A binder for this site on an MFS transporter from Gordonia bronchialis had to reconcile several kinds of chemistry. The mostly helical patch set a group of positively charged arginines alongside an aspartate, a tyrosine ring and the small hydroxyl side chains of a serine and a threonine. Such polar groups are well served by water, and covering them is costly unless the binder offers suitable partners in exchange.

The target sequence was: MIFEPEPDDGPVEVSATYRVAEERHDEFLDAMAAVARSRRRTGARNWRLYRSGDEPDRFVEQFIVSSWSEYRRQHRDRWTSYDHDNVARVLAMTGSGEPDEEHLFTTDVR

The starting design, an 81-residue minibinder, was: MDYLEFLYRTSAAVQSGDKEAAKELILAQGIPASMVDSFLEELREVLEKTDLSDPASIEAARRSINEIHAKYDILAEEAAQ

A model of the two together, with the target as the first chain:
Amino acid sequence: MIFEPEPDDGPVEVSATYRVAEERHDEFLDAMAAVARSRRRTGARNWRLYRSGDEPDRFVEQFIVSSWSEYRRQHRDRWTSYDHDNVARVLAMTGSGEPDEEHLFTTDVR
Amino acid sequence: MDYLEFLYRTSAAVQSGDKEAAKELILAQGIPASMVDSFLEELREVLEKTDLSDPASIEAARRSINEIHAKYDILAEEAAQ
Repeated sequence: MIFEPEPDDGPVEVSATYRVAEERHDEFLDAMAAVARSRRRTGARNWRLYRSGDEPDRFVEQFIVSSWSEYRRQHRDRWTSYDHDNVARVLAMTGSGEPDEEHLFTTDVR
Repeated sequence: MDYLEFLYRTSAAVQSGDKEAAKELILAQGIPASMVDSFLEELREVLEKTDLSDPASIEAARRSINEIHAKYDILAEEAAQ
């Protein structure tokens, strides 16, 4: 995190990127269903999974949490070992071992 | 709550017959209130064959509990639709 958001800053759009070899796409999509349920149970709304048209093995999940403090509290306090294992299963298919996450906050234009 | 803490505390609650403590721990895992009793029954079956002094037994219990949790996760989603 390059800058430190204030606790009530939000909404936060969270974006996580995964690169998955073609032969594992079906398995990855099944595993992502469990991750989506974990995200929604812990406060995420508007959860979606995208596949890149430019890089066909790249997938991006995106979701919104109401505030920065809510996102941090829900991950720290409400994620169980089951939730962590769901994400670990997805990460095992990517070859990187670590999530590639971005945390995006609205910014004014003009 | 990490898995080891959940396992030890739930096992202790079950052994002492403290059903309210066990239900509270299960609710903290995200299991809906309406499904807590059935989850507890399946969990008791796993706990009965788990040797808490054996790391391999603890890991086997983790896999079994995650399978149970996945079943209830799906059931809860279906009930919400």

All structures and outcomes described here were predicted by computation, and none was checked by experiment.

The first variant, D2T, was flagged as a possible gain in predicted affinity. The starting design could not be placed on the target with confidence, whereas this one could, although Thr2, in the binder's N-terminal loop, made no consistent contact with the target. The mutation removed a negative charge and kept a small polar side chain, but no direct interaction accounted for the gain. This variant became the working design.

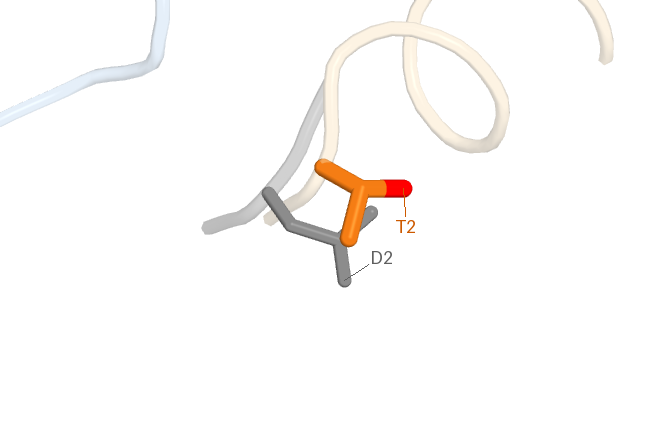
The D2T site, with the old side chain in gray and the new one in orange; target residues, blue in the close-ups, are too distant to appear here. The close-ups each come from a single predicted structure, whose polar contacts are dashed; the text counts only contacts that most of the models share.

For the binder carrying H69S and A70L, predicted association was strongly disfavored relative to the working design. His69 and Ala70, neighbors on binder helix 4, had both rested against target Tyr82, and the variant had no reliable placement. Serine may have offered the ring too little surface, or leucine may have crowded it, but the two effects could not be separated. Neither mutation was kept.

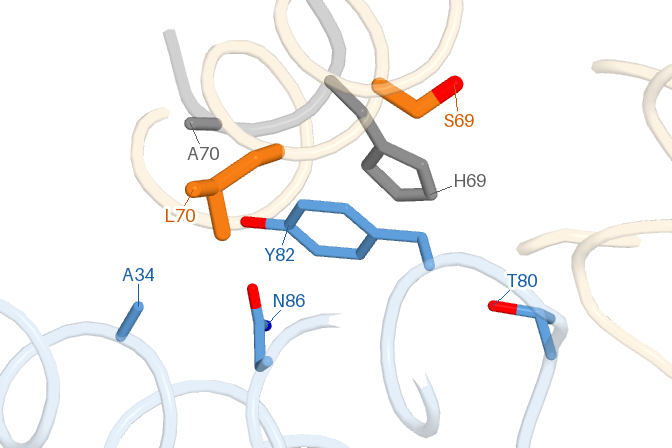
H69S and A70L laid onto the earlier design's pose, with target Ala34, Thr80, Tyr82 and Asn86.

Q29E amounted to an upgrade in predicted binding. On binder helix 2, Gln29 had simply lain against target Thr80, while Glu29 formed hydrogen bonds to the backbone of target Ser81 and Tyr82 and to the Ser81 side chain. Those residues sat where a loop gave way to a helix, and the exposed backbone NH groups typical of such a spot probably suited a carboxylate better than a neutral amide. Binder Tyr3 also settled against target Ser81, Tyr82 and Asp85, although binder Asp73 lost a hydrogen bond to Tyr82. Q29E was carried forward.

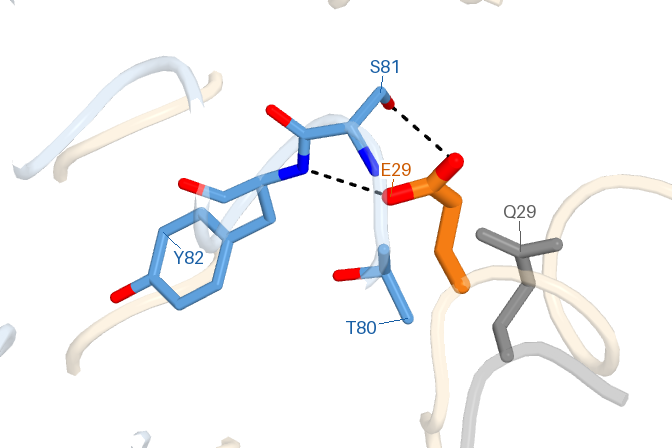
Q29E beside target Thr80, Ser81 and Tyr82.

When R62M and H69Q were made together, predicted binding went down sharply. On binder helix 4, Arg62 had formed a salt bridge with target Asp85, and His69 had leaned on target Tyr82. Methionine removed the charge and glutamine removed the ring, so either could have explained why no dependable complex emerged. The working design stayed as it was.

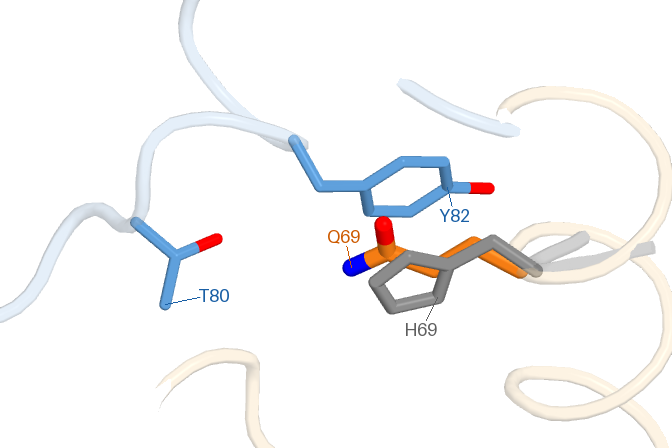
H69Q superimposed on the earlier design's pose, near target Thr80 and Tyr82.

Modelled binding under R62Y alone was severely impaired. Tyrosine could not reproduce the charge pairing between binder Arg62 and target Asp85, and the binder's position became uncertain. The result suggested that this version of the design relied on the salt bridge, and the variant was set aside.

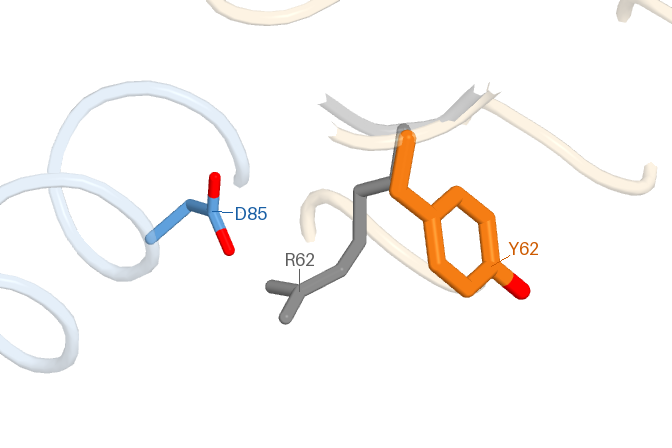
R62Y laid onto the earlier design's pose, with target Asp85.

The pair A21G and R62Y drew a flag for a large loss of predicted affinity. Ala21, on binder helix 2, had no lasting contact with the target, though glycine can loosen a helix. The arginine that paired with target Asp85 was again missing, and again the binder could not be reliably placed. Since R62Y had done as much alone, little could be learned about A21G, and the pair was dropped.

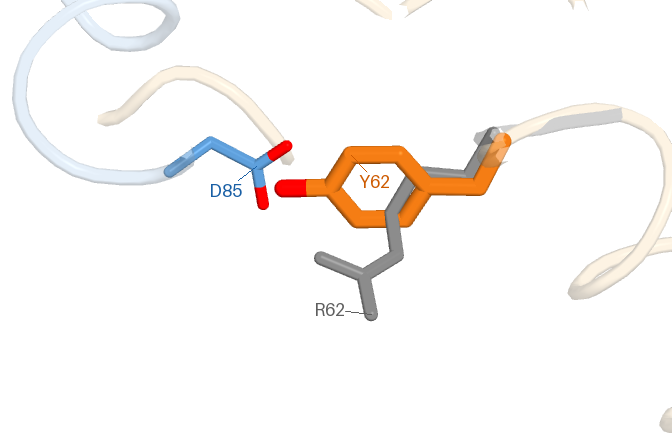
R62Y from the A21G and R62Y variant, overlaid on the earlier design's pose beside target Asp85.

With F6M, computed association was on par with the working design. Phe6, on binder helix 1, only grazed target Ser81, and methionine did the same, so the aromatic ring appeared to add little there. Packing of binder Asn66 on target Tyr82 and of binder Asp73 on target Arg37 disappeared without evident cost. Phe6 was retained.

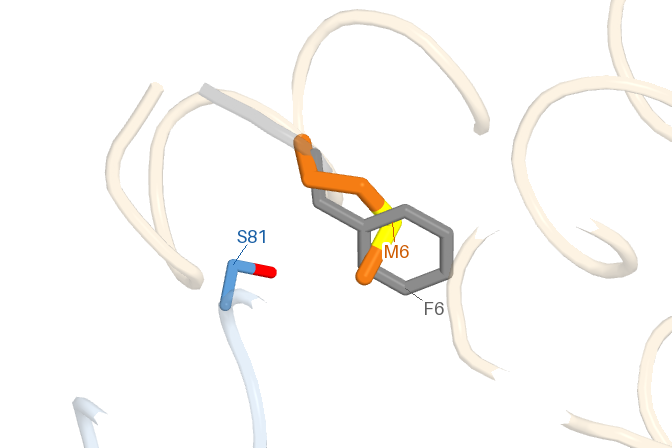
F6M next to target Ser81.

P55E with I74K was a major downgrade to predicted binding. Both positions lay on binder helix 4, where Pro55 had made no steady contact and Ile74 had packed against target Arg37. The variant yielded no trustworthy arrangement. A lysine beside that arginine might have been repelled, or replacing the proline might have altered the helix, and this variant alone could not distinguish the two. It was not adopted.

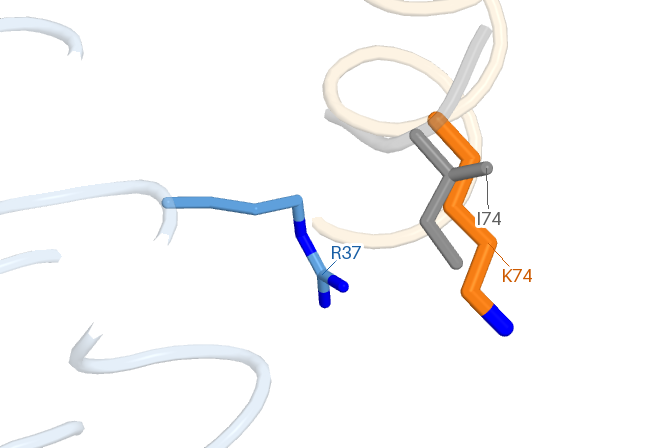
I74K from the P55E and I74K variant, with target Arg37.

Once K19Y and L43A were introduced, predicted binding went up. Neither position 19 on binder helix 2 nor position 43 on helix 3 touched the target consistently, before or after. Elsewhere, binder Glu29 gained a backbone hydrogen bond to target Thr80, while binder Asn66 lost its packing on target Tyr82 and its hydrogen bond to target Asp85. A small adjustment of the binder's helices was plausible, but the contacts did not clearly explain the gain or assign it to either mutation. Both entered the working design.

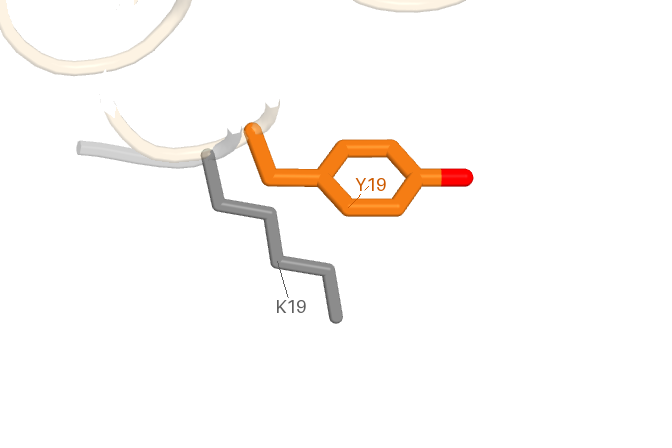
K19Y, with no target residue near enough to be drawn.

Under I74K alone, predicted binding was preserved. Binder Lys74 lay against target Arg37 as isoleucine had, presumably using the hydrocarbon stretch of its side chain while keeping its charge clear. This cast suspicion on P55E, or on the combination, in the earlier paired loss, although the working design had changed in between. With no advantage to lysine, Ile74 stayed.

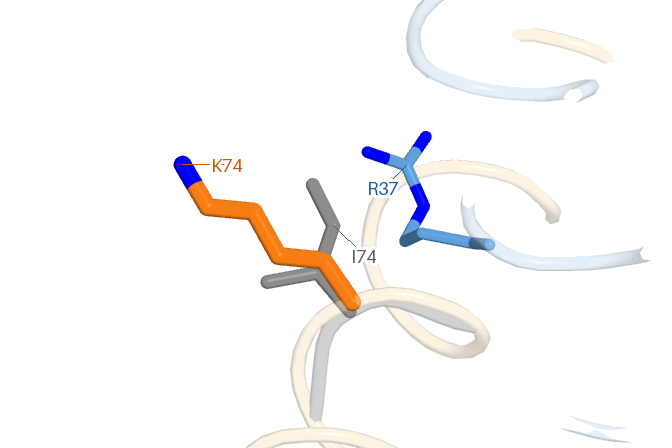
I74K alongside target Arg37.

Y3F and E29S together were flagged for a steep fall in expected affinity. Binder Tyr3 had covered target Ser81, Tyr82 and Asp85, and binder Glu29 had hydrogen-bonded to target Thr80, Ser81 and the backbone of Ser81 and Tyr82. No convincing complex remained. Serine lacked the reach and charge to sustain that network, making it the likelier cause, but the loss of the tyrosine hydroxyl was not tested separately. Both mutations were discarded.

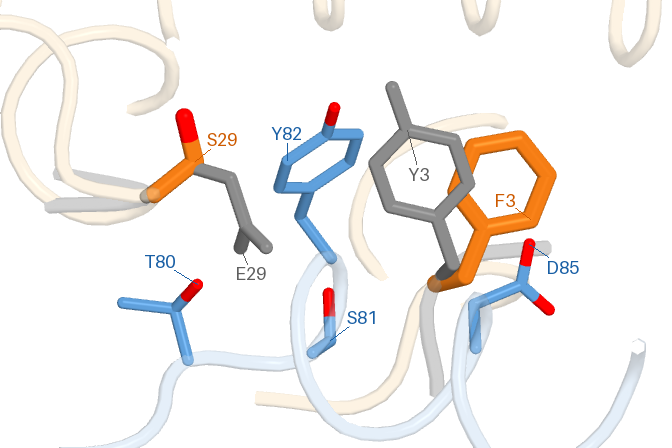
Y3F and E29S laid onto the earlier design's pose, with target Thr80, Ser81, Tyr82 and Asp85.

For the binder carrying M1Q and R62Y, modelled association was favored over the working design. In the N-terminal loop, Gln1 brushed target Ser81 just as methionine had. Binder Tyr62 replaced the salt bridge to target Asp85 with a hydrogen bond and packing against the same residue, and binder Asn66 lost a hydrogen bond to target Asn86.

R62Y had fared badly twice before, so its effect evidently depended on the surrounding sequence. M1Q, the intervening K19Y and L43A, or some combination may have allowed the ring to sit productively. M1Q and R62Y were both carried forward.

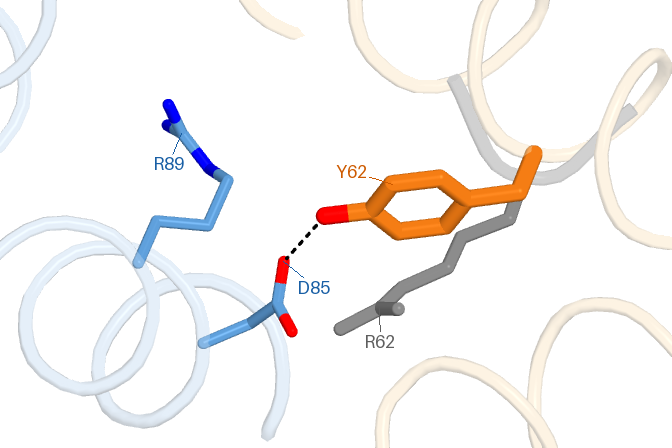
R62Y with target Asp85 and Arg89.

Q1P combined with E29H represented a large downgrade in computed binding. Binder Gln1 had only skimmed target Ser81, whereas binder Glu29 had held the hydrogen bonds along target Thr80 to Tyr82. The variant had no well-defined position on the target. Histidine, bulkier and mostly neutral, was probably a poor substitute for a carboxylate facing backbone NH groups, though the proline could also have contributed. Neither was retained.

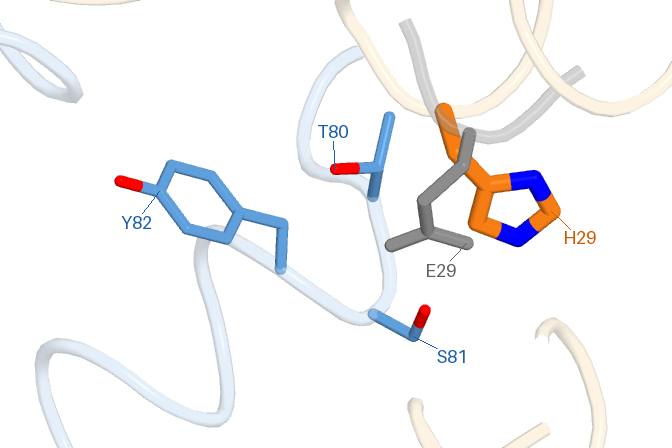
E29H beside target Thr80, Ser81 and Tyr82.

Making H69P and D73H sent predicted binding far down. Binder His69 had packed on target Tyr82, and binder Asp73 had touched target Arg37 and Tyr82 while forming salt bridges with Arg37 and Arg41. Proline was liable to disrupt helix 4, and histidine withdrew the negative charge offered to the arginines. Either might have left the binder without a settled placement, and the variant was rejected.

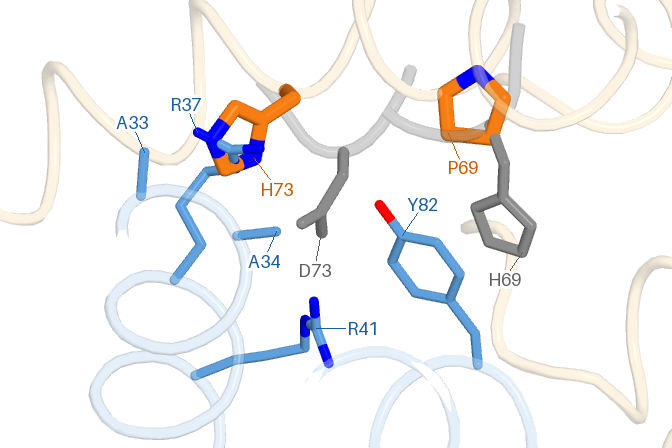
H69P and D73H overlaid on the earlier design's pose, with target Ala33, Ala34, Arg37, Arg41 and Tyr82.

Predicted binding under Y62E and A70V was greatly impaired, and the binder adopted a different pose. Binder position 62 left target Asp85, and the new glutamate instead paired with target Arg73, packed on target Arg78 and lay near the like charge of target Asp77. Binder Ala70 had made glancing contact with target Arg37 and Tyr82, whereas Val70 pressed against Arg41 and Tyr82. Repulsion from Asp85 may have driven the move, perhaps helped by the added bulk of valine. The working design was unchanged.

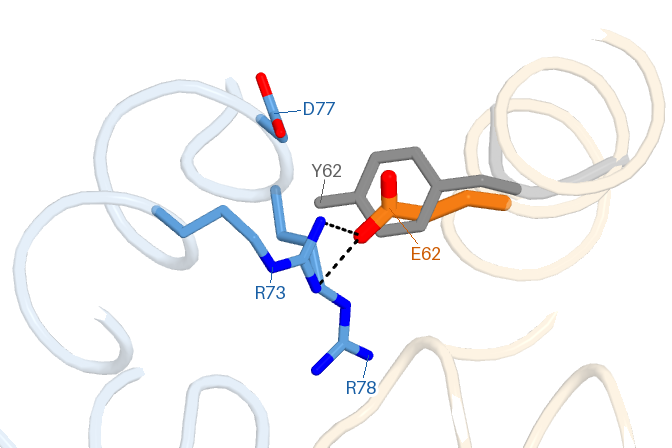
Y62E with the old binder laid onto the new pose, showing target Arg73, Asp77 and Arg78.

The flag on Y62N with N66I was for a large predicted loss of affinity. Binder Tyr62 had engaged target Asp85, while Asn66, a turn along helix 4, had lightly touched target Tyr82, Asp85 and Arg89. The variant could not be positioned with any certainty. Asparagine may have been too short to reach Asp85 from position 62, and isoleucine may have suited the charged surroundings poorly. Neither mutation was taken up.

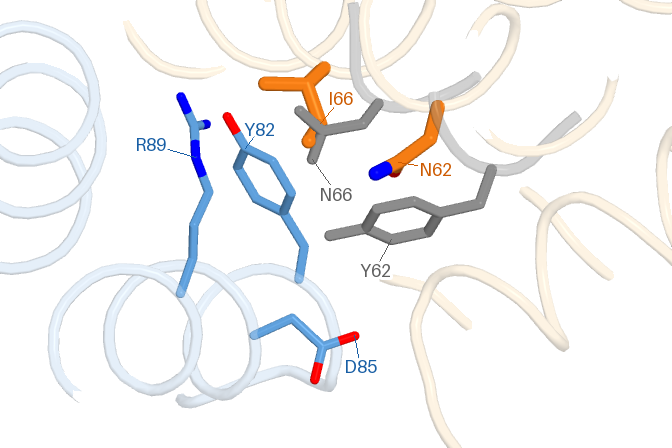
Y62N and N66I with target Tyr82, Asp85 and Arg89.

With T2L, expected association was heavily disfavored against the working design. Binder Thr2 had by then made only marginal contact with target Ser81, yet leucine left the complex unresolved. So slight a contact did not explain the loss. Because threonine outperformed both aspartate and leucine, this loop position may have preferred a small, uncharged polar residue. Thr2 was kept.

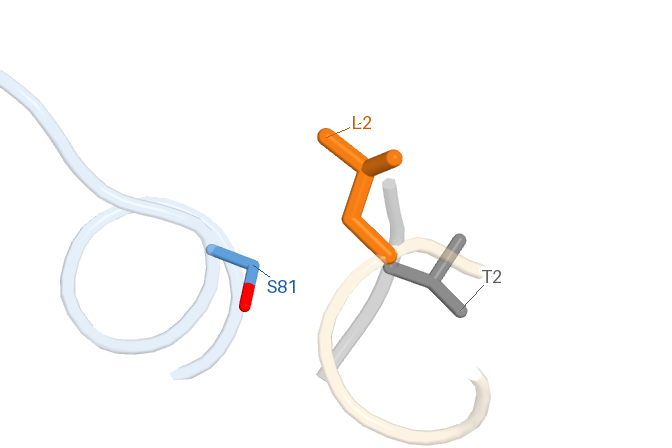
T2L laid onto the earlier design's pose, near target Ser81.

Y62R together with I65V counted as a downgrade to predicted binding. Binder Arg62 regained the salt bridge with target Asp85 but also sat close to the positive charge of target Arg89. Position 65 on binder helix 4 had no regular target contact with either side chain. Binder Asn66 recovered its hydrogen bond to target Asn86, while binder Asp73 lost its salt bridge to target Arg41. That loss and the repulsion may have outweighed the restored contacts, although an effect of I65V could not be excluded. The variant was not kept.

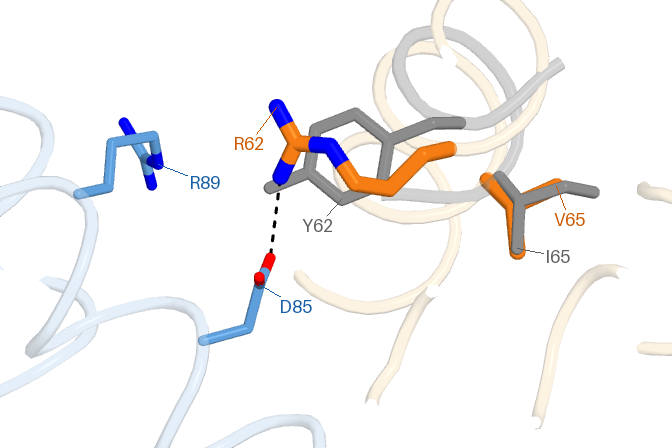
Y62R and I65V with target Asp85 and Arg89.

The best design overall therefore carried M1Q, D2T, K19Y, Q29E, L43A and R62Y. It was predicted to bind far better than the starting design, with a confidently modelled interface.

Its sequence was: QTYLEFLYRTSAAVQSGDYEAAKELILAEGIPASMVDSFLEEAREVLEKTDLSDPASIEAAYRSINEIHAKYDILAEEAAQ

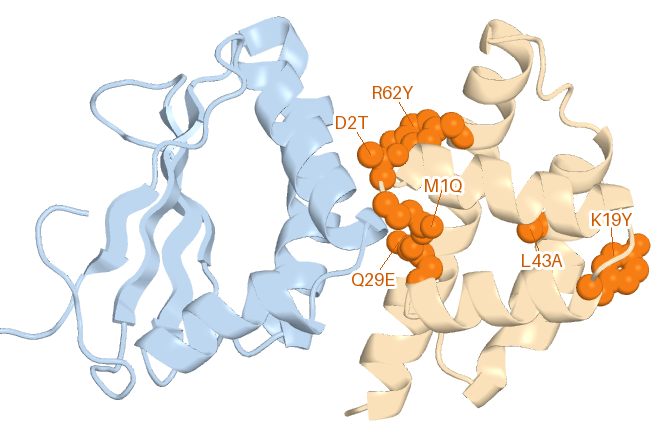
The whole final complex, with the target in pale blue, the binder in pale orange and side chains that differ from the start as orange spheres.

Taken together, the predictions favored a glutamate at binder position 29 to meet the backbone and hydroxyl groups along target Thr80, Ser81 and Tyr82, the clearest gain tied to a single contacting residue. They also favored designs that kept rings at binder Tyr3 and His69 against target Tyr82. Acidic residues on helix 4 met the target's arginines, Asp73 pairing with Arg37 and Arg41 and Glu77 with Arg40, while either isoleucine or lysine at binder position 74 could pack on Arg37. Binder Tyr3, His69 and Asp73 were changed only alongside other mutations and Glu77 was never varied, so their individual importance remained an inference.

At binder position 62, the predictions favored a long side chain able to donate a hydrogen bond to target Asp85, with arginine preferred in the earlier sequence and tyrosine present in the best one. They disfavored variants with methionine, asparagine or glutamate there, serine or histidine at position 29, a replacement for His69, or extra bulk at position 70, all of which were seen only in pairs. They also disfavored aspartate or leucine in place of binder Thr2, which mattered despite scarcely touching the target.